Fitting a nanobody to a response regulator domain

How do you cover a greasy patch of protein when positive charges sit right beside it? Nonpolar side chains favor a close fit that excludes water, while arginine and lysine need either water or a polar partner. That was the problem on a response regulatory domain-containing protein from Flavobacterium.

Target sequence: MPVRHVFIVDDDPIAVMIMKRLIAKSDFHPSPMPFENGLTVLNHLKGIYTPADQYVIFLDINMPVMNGWEFLDAITDFADTGNTIVFLVTSSTDEADRVRSEQYSLVARYLSKPVSVAALEELKGSVQ

Starting nanobody: EVQLVESGGGLVQAGGSLRLSCVASGIDISDRIMAWYRQPPGNERDWVATIGPDETLYADSVKGRFTVSRDNAKNTLYLQMNSLEPEDTATYYCWDFEEQIWGQGTLVTVSS

Computed backbone of the complex, before any changes:
């Protein structure tokens, strides 16, 4: 089986704590890796990215240094929908953000905070 | 059917200590994300602390003075408050993330 990487990208430590809990309760992945902004996860991903592995990224939009949109723009050059999937997780209710998210083929779902265990269980099914 | 009931509030002199309790029913608190909030008179609820399975996070204004703990056998969440200041005067609320519910609150008054 290919290696699956699960990243939690959020500058709010409470949001990271919540997402780790949800990932554990849904048995989504045993060892998700947290990142504080788009730049830290981008640098990590560039260092390890291979088409042979799978990447699931829970991505907040509003972050300092590099926001979620800037991160998505940066990875579009090398990440492929065949092995990389992004779930946007955000407090935003702005329709413009939802519409913008649809421009990114890597984004499979746009999720509003707070996220539930049931939502994670549904997502788990979608990534096989 | 899920309830959170806070207690332990009261009047205390500045520099003093209090321990608040939040007794839960209808849920098992052992590994849940739970929090303490406070509402100063005439103001919005402010975050105080959050406890999860592996860590506890504190607001800067209470770090080093307040400690959150839980007693799983009693299904009770605690807030130990030391070195109390008049600015700590508020109604204190217990909160559970999964159920999205609040307790009724317990009033803490810190006199100078």
């Amino acid at each position: 089986m290919p290696v699956r990487h699960v990243f939690i990208v959020d500058d709010d430590p409470i949001a990271v704590m919540i997402m780790k809990r949800l990932i554990a309760k849904s048995d989504f992945h045993p060892s998700p890796m947290p990142f504080e902004n788009g730049l830290t996860v981008l640098n990590h991903l560039k260092g390890i990215y291979t088409p042979a592995d799978q990447y699931v990224i829970f991505l907040d939009i509003n972050m300092p240094v590099m926001n979620g949109w800037e991160f998505l723009d940066a990875i579009t050059d090398f990440a492929d929908t065949g092995n990389t999937i992004v779930f946007l997780v955000t407090s935003s209710t702005d329709e413009a953000d939802r519409v913008r998210s649809e421009q990114y083929s890597l984004v499979a779902r746009y999720l509003s905070k707070p996220v539930s265990v049931a939502a994670l269980e549904e997502l788990k099914g979608s990534v096989q | 059917e899920v309830q959170l009931v806070e207690s332990g509030g009261g009047l205390v002199q500045a520099g003093g200590s209090l321990r608040l309790s939040c007794v839960a029913s209808g849920i098992d608190i052992s590994d849940r994300i739970m929090a303490w909030y406070r509402q100063p008179p005439g103001n919005e609820r402010d975050w105080v602390a959050t406890i999860g399975p592996d860590e506890t996070l504190y607001a800067d204004s209470v770090k080093g003075r307040f400690t959150v703990s839980r007693d799983n056998a009693k299904n009770t969440l605690y807030l130990q408050m030391n070195s109390l200041e008049p600015e700590d005067t508020a109604t204190y609320y217990c909160w559970d993330f999964e159920e999205q519910i609040w307790g009724q609150g317990t009033l803490v008054t810190v006199s100078s």

Residues are numbered sequentially along each chain, not by an antibody numbering scheme. The site centered on a helical stretch of the target, with nonpolar P13, I14, M17 and I18 followed by basic R21 and K25, and with P114 in a nearby loop. Each mutant was built on the running best, initially the starting nanobody, and compared with it. All structures and changes in binding here were computed, and none was measured.

Mutant 1. I33->F in CDR1 was paired with E55->R in CDR2. The binder's I33 had rested against target M17, I18 and R21, and its E55 against M17. Predicted affinity decreased sharply, and the model could not place the nanobody reliably. A ring may have been too bulky at 33, or the new positive charge unwelcome near a basic surface, but the pair could not distinguish these explanations.

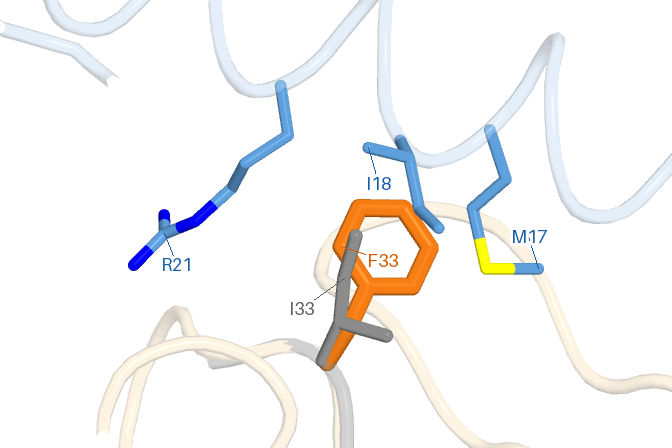
I33->F overlaid on the earlier pose near M17, I18 and R21, with the old side chain gray, the new one orange and target residues blue. Only one of the repeated predictions is pictured each time, with dashes for its possible hydrogen bonds; the discussion ignores those that don't recur across predictions.

Mutant 2. R32->L removed a charge from CDR1, where the arginine had only grazed target R21. Predicted affinity was essentially unchanged, and the starting design stayed the running best. Leucine made the same marginal contact, suggesting that this side chain contributed little to the interface.

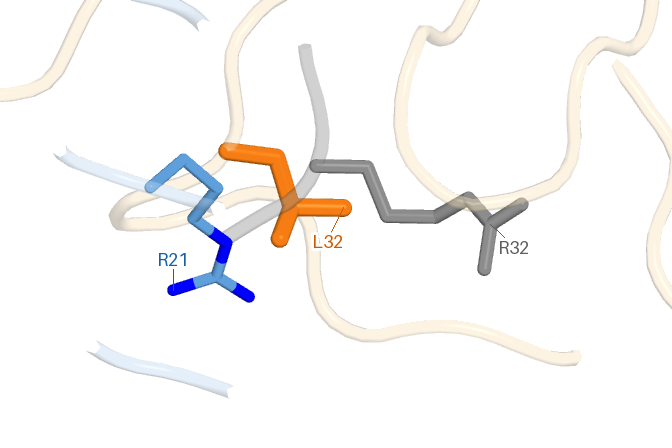
R32->L beside target R21.

Mutant 3. G52->D and L57->V both altered CDR2. The glycine had brushed target M17, while the leucine had covered P13, I14 and M17. Together they were predicted to weaken binding greatly, leaving no dependable binding geometry. Valine may have been too short for the nonpolar patch, or aspartate may have crowded a charge against the methionine.

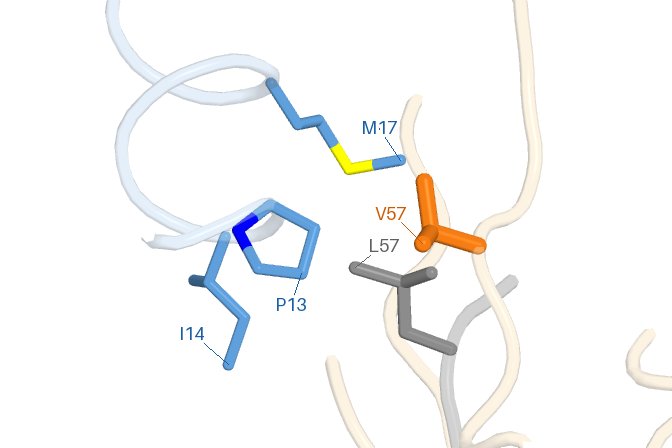
L57->V with target P13, I14 and M17.

Mutant 4. L57->I came with E98->D in CDR3. The binder's L57 had lain across target P13, I14 and M17, and its E98 had formed salt bridges with R21 and K25. Predicted affinity increased, making this the running best. Isoleucine kept the same three partners, and aspartate kept both bridges while also nestling against K25. Elsewhere, binder T50 eased away from target M17, and binder R32 came close to the like-charged R21. Both mutations preserved side-chain chemistry and probably refined the fit, though neither could be credited alone.

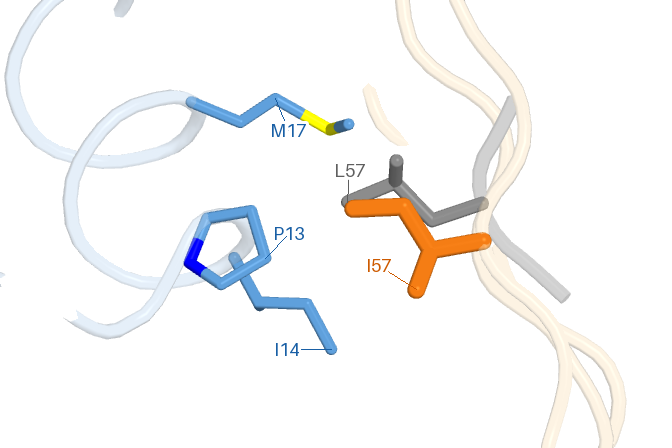
L57->I with target P13, I14 and M17.

Mutant 5. I33->Y replaced the side chain that touched target M17, I18 and R21, and D98->Q neutralized the acid that bridged to R21 and K25. The result was a large decrease in predicted affinity, with no trustworthy pose. Glutamine can form hydrogen bonds but not salt bridges, and tyrosine needs more room than isoleucine. Either could have been responsible.

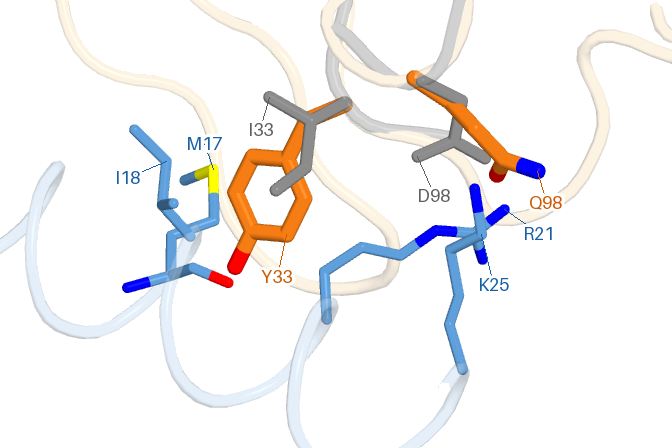
I33->Y and D98->Q overlaid on the earlier pose, with target M17, I18, R21 and K25.

Mutant 6. F97->M exchanged a CDR3 ring for a flexible chain. In the running best, the phenylalanine had contacted target I18, R21 and L22. The mutation was predicted to weaken binding. Methionine retained only I18, so nonpolar character alone was apparently not enough to replace the broad face of a ring.

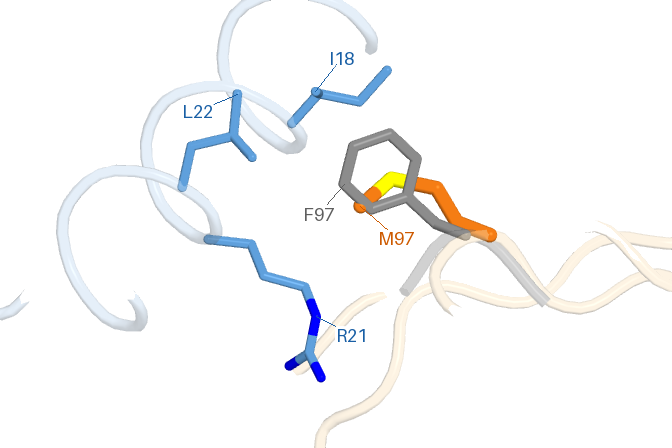
F97->M with target I18, R21 and L22.

Mutant 7. F97->T put a small, polar, branched residue in place of that same ring against target I18, R21 and L22. Predicted affinity decreased steeply. Threonine also reached only I18, and the surrounding contacts shifted. Binder R32 and Q100 picked up target R21 and P114, respectively, but binder I57 lost I14 and D98 no longer pressed against K25. The shorter side chain probably left too much space unfilled.

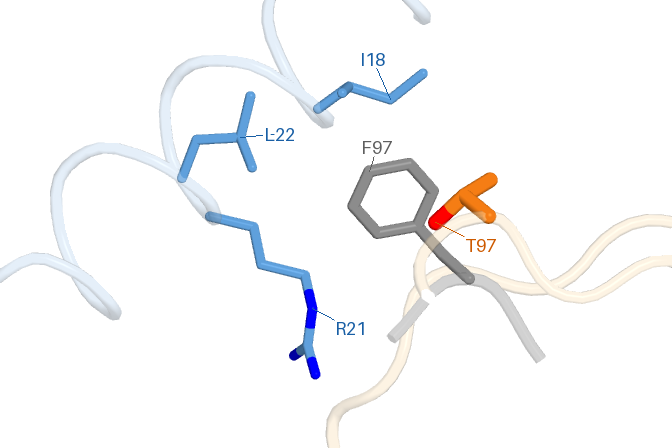
F97->T with target I18, R21 and L22.

Mutant 8. E55->M and D98->W replaced two binder acids with nonpolar residues. E55 had leaned on target M17, and D98 had paired with R21 and K25. Binding was predicted to be far weaker, and the nanobody had no well-defined placement. Losing the salt bridges to a bulky indole was a plausible cause, although the mutation at 55 could also have contributed.

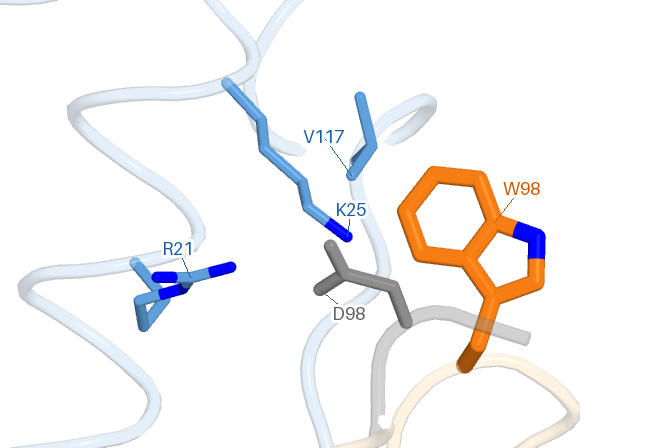
D98->W with target R21, K25 and V117.

Mutant 9. I33->S shrank the CDR1 side chain that had spanned target M17, I18 and R21. This single mutation decreased predicted affinity drastically and left the pose uncertain. Serine offers a hydroxyl and little nonpolar surface, so the isoleucine had likely served as an anchor against the helix.

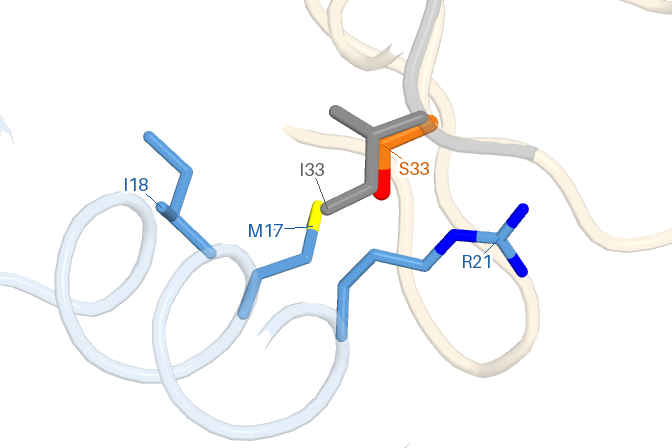
I33->S overlaid on the earlier pose, with target M17, I18 and R21.

Mutant 10. T50->Y enlarged a CDR2 residue that, in the running best, only skimmed target I14 and M17. The mutation was predicted to strengthen binding and was carried forward. Tyrosine made full contact with both residues. Its ring probably filled space that threonine had left open, and aromatic faces generally sit well against methionine.

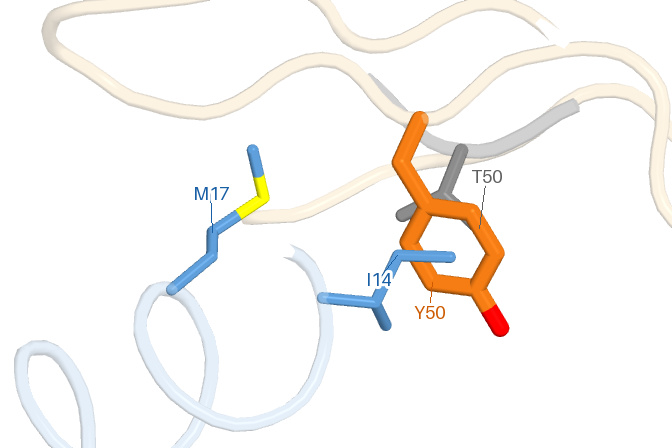
T50->Y with target I14 and M17.

Mutant 11. Y50->L swapped the ring lying on target I14 and M17 for an aliphatic side chain. A large decrease in predicted affinity followed. Leucine still touched both residues, so the contacts alone did not explain the loss. The size or flat shape of tyrosine may have mattered.

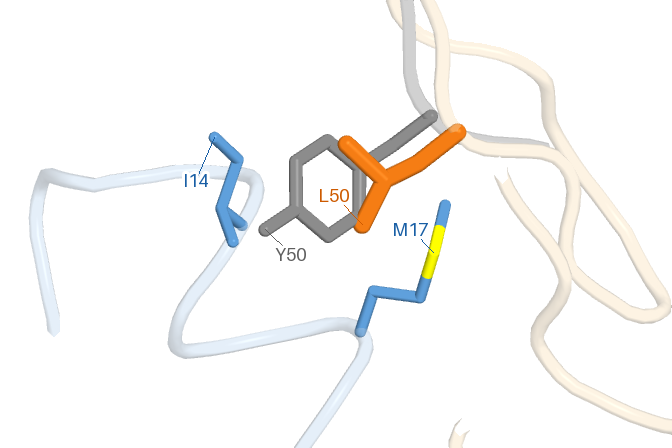
Y50->L with target I14 and M17.

Mutant 12. G52->S added a side chain where the binder had lightly touched target M17, and D98->K reversed the charge that paired with R21 and K25. The combination was predicted to weaken binding severely, and no credible arrangement of the complex emerged. Repulsion between the lysine and the target's basic residues seemed likely, though serine might also have been a poor fit.

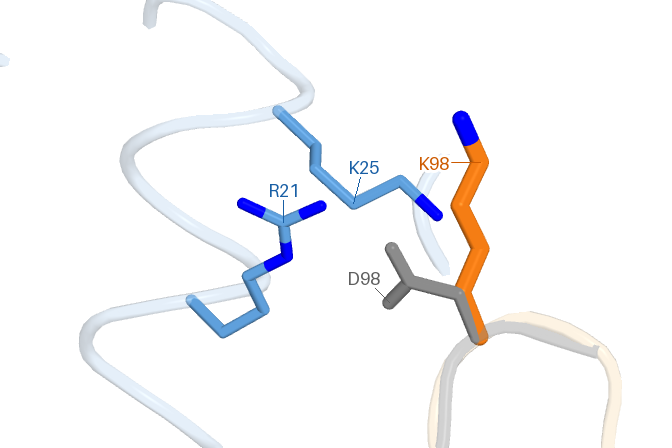
D98->K overlaid on the earlier pose, with target R21 and K25.

Mutant 13. I57->L restored the original residue over target P13, I14 and M17, while F97->Y added a hydroxyl to the ring that touched I18, R21 and L22. Predicted affinity increased, and both mutations joined the running best. Leucine kept the same partners. Tyrosine held I18 but traded R21 and L22 for the target loop at P114 and V115, hydrogen bonding to the V115 backbone. Binder D31 regained a backbone hydrogen bond to target R21, P53 settled against R21, and Q100 reached P114, while D98 let go of K25. The new link to the loop was an appealing explanation, but the two mutations were not tested separately.

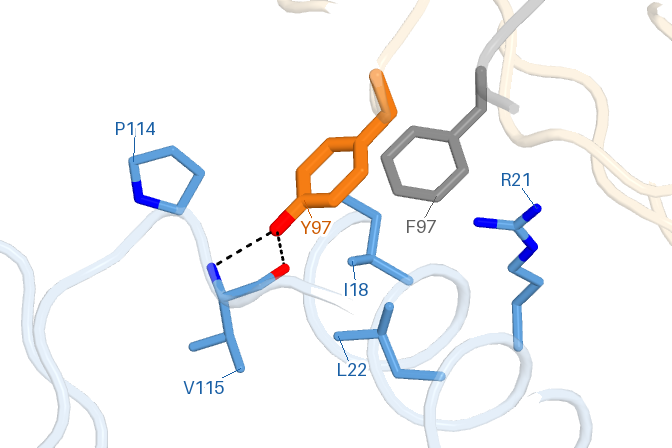
F97->Y with target I18, R21, L22, P114 and V115.

Mutant 14. Y97->N and D98->T changed neighboring CDR3 residues. The tyrosine had linked target I18 to P114 and V115, and the aspartate had bridged to R21. Predicted affinity decreased greatly, and the model did not settle on a binding mode. The pair removed a ring and a charge at once, so their separate costs remained unknown.

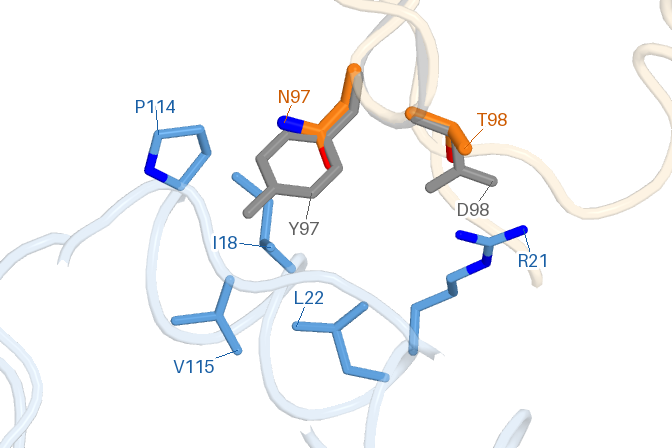
Y97->N and D98->T overlaid on the earlier pose, with target I18, R21, L22, P114 and V115.

Mutant 15. Y50->L was combined with E55->M in CDR2, where the tyrosine had covered target I14 and M17 and the glutamate had touched M17. This mutant was predicted to bind much more weakly and could not be positioned with any certainty. Leucine at 50 had already been costly alone, so the result revealed little about methionine at 55.

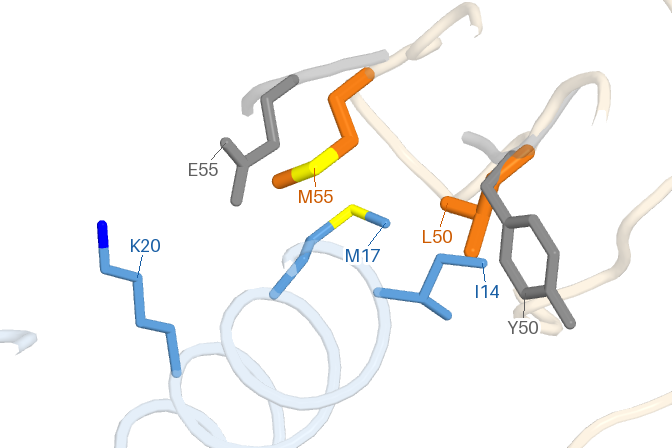
Y50->L and E55->M with target I14, M17 and K20.

Mutant 16. Y50->E and L57->W replaced two binder residues that shared target I14 and M17, with L57 also reaching P13. They were predicted to weaken binding heavily, and the modelled placement was unreliable. Glutamate would bring a charge onto a nonpolar surface, and tryptophan might overfill the space that leucine occupied.

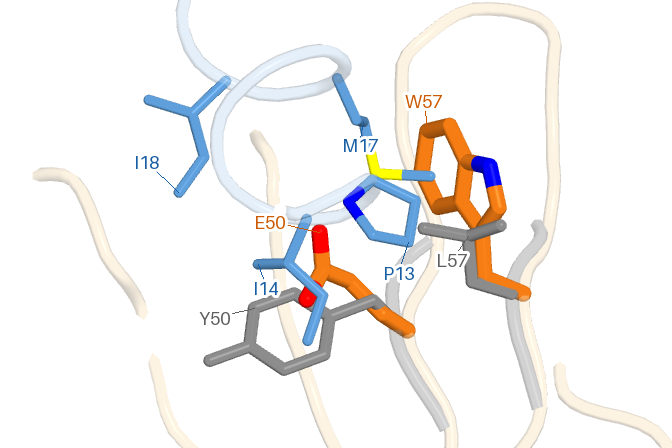
L57->W and Y50->E overlaid on the earlier pose, with target P13, I14, M17 and I18.

Mutant 17. G52->L introduced a sizable nonpolar side chain where the CDR2 glycine had scarcely met target M17. Predicted affinity decreased by a wide margin. Leucine did contact M17 and R21, but binder I33 lost M17, L57 lost P13, and D98 lost its salt bridge to R21. The added bulk appeared to displace more useful interactions than it supplied.

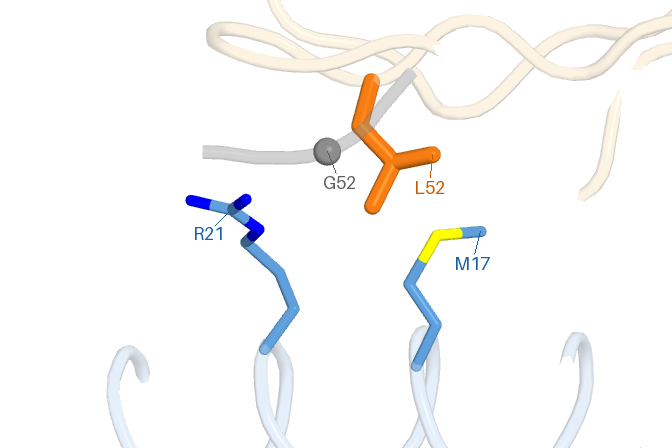
G52->L with target M17 and R21.

Mutant 18. Y97->A removed the ring and hydroxyl that had engaged target I18, P114 and V115. The mutation was predicted to weaken binding greatly. Alanine made no lasting contact with the target, and binder P53 slipped off R21. Binder D98 recovered its salt bridge to K25, but that apparently could not replace the tyrosine's packing and hydrogen bond.

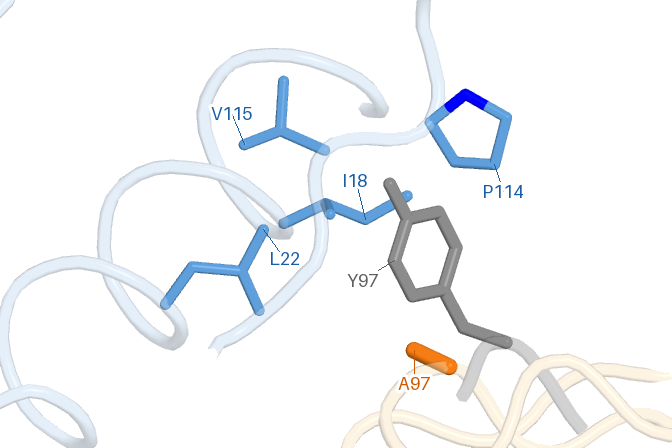
Y97->A with target I18, L22, P114 and V115.

Mutant 19. Y50->G deleted the side chain that had covered target I14 and M17. The decrease in predicted affinity was large. Glycine hardly reached either residue, and binder Y97 also lost its packing against target V115. The ring at 50 may therefore have helped seat the whole nanobody as well as covering its own patch.

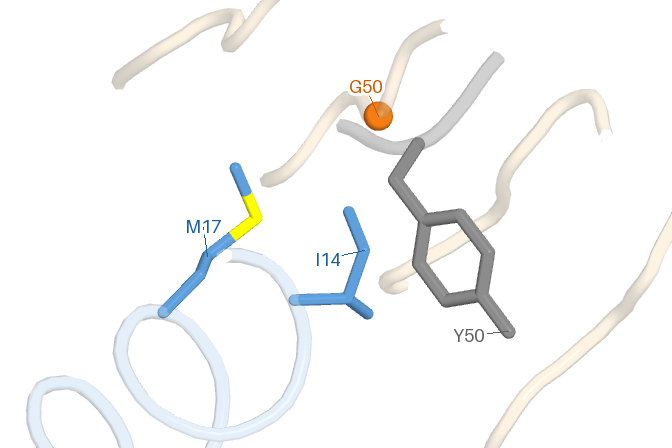
Y50->G with target I14 and M17.

The best design overall was mutant 13. It differed from the start by T50->Y, F97->Y and E98->D, with position 57 back at leucine. Its predicted affinity was far higher than that of the starting nanobody, and its interface was modelled with confidence.

Final nanobody: EVQLVESGGGLVQAGGSLRLSCVASGIDISDRIMAWYRQPPGNERDWVAYIGPDETLYADSVKGRFTVSRDNAKNTLYLQMNSLEPEDTATYYCWDYDEQIWGQGTLVTVSS

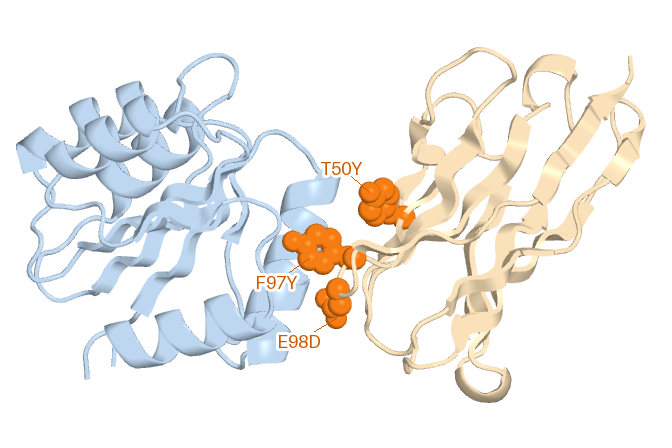
The whole final complex, with the target pale blue, the binder pale orange and the side chains that differ from the start as orange spheres.

For this target, the predictions favored close nonpolar coverage of P13, I14, M17 and I18. On the binder, that meant isoleucine at 33, tyrosine at 50 and leucine or isoleucine at 57, with framework W47 also resting on target I14. They favored an aromatic ring at binder position 97, and the best design used a tyrosine there to span target I18 and the P114 and V115 loop while hydrogen bonding to its backbone.

At the basic edge, every improved design kept an acid at binder position 98 paired with target R21, whereas the bridge to K25 appeared dispensable. Mutants lacking that acid all fared badly, though each carried a second mutation. The same caveat applied to replacing binder E55. Binder D31, P53 and Q100 supplied supporting contacts, and position 32 tolerated leucine.

The predictions argued most directly against shrinking binder I33 to serine, giving up the rings at 50 or 97, and adding bulk at G52, where a new contact came at the expense of established ones.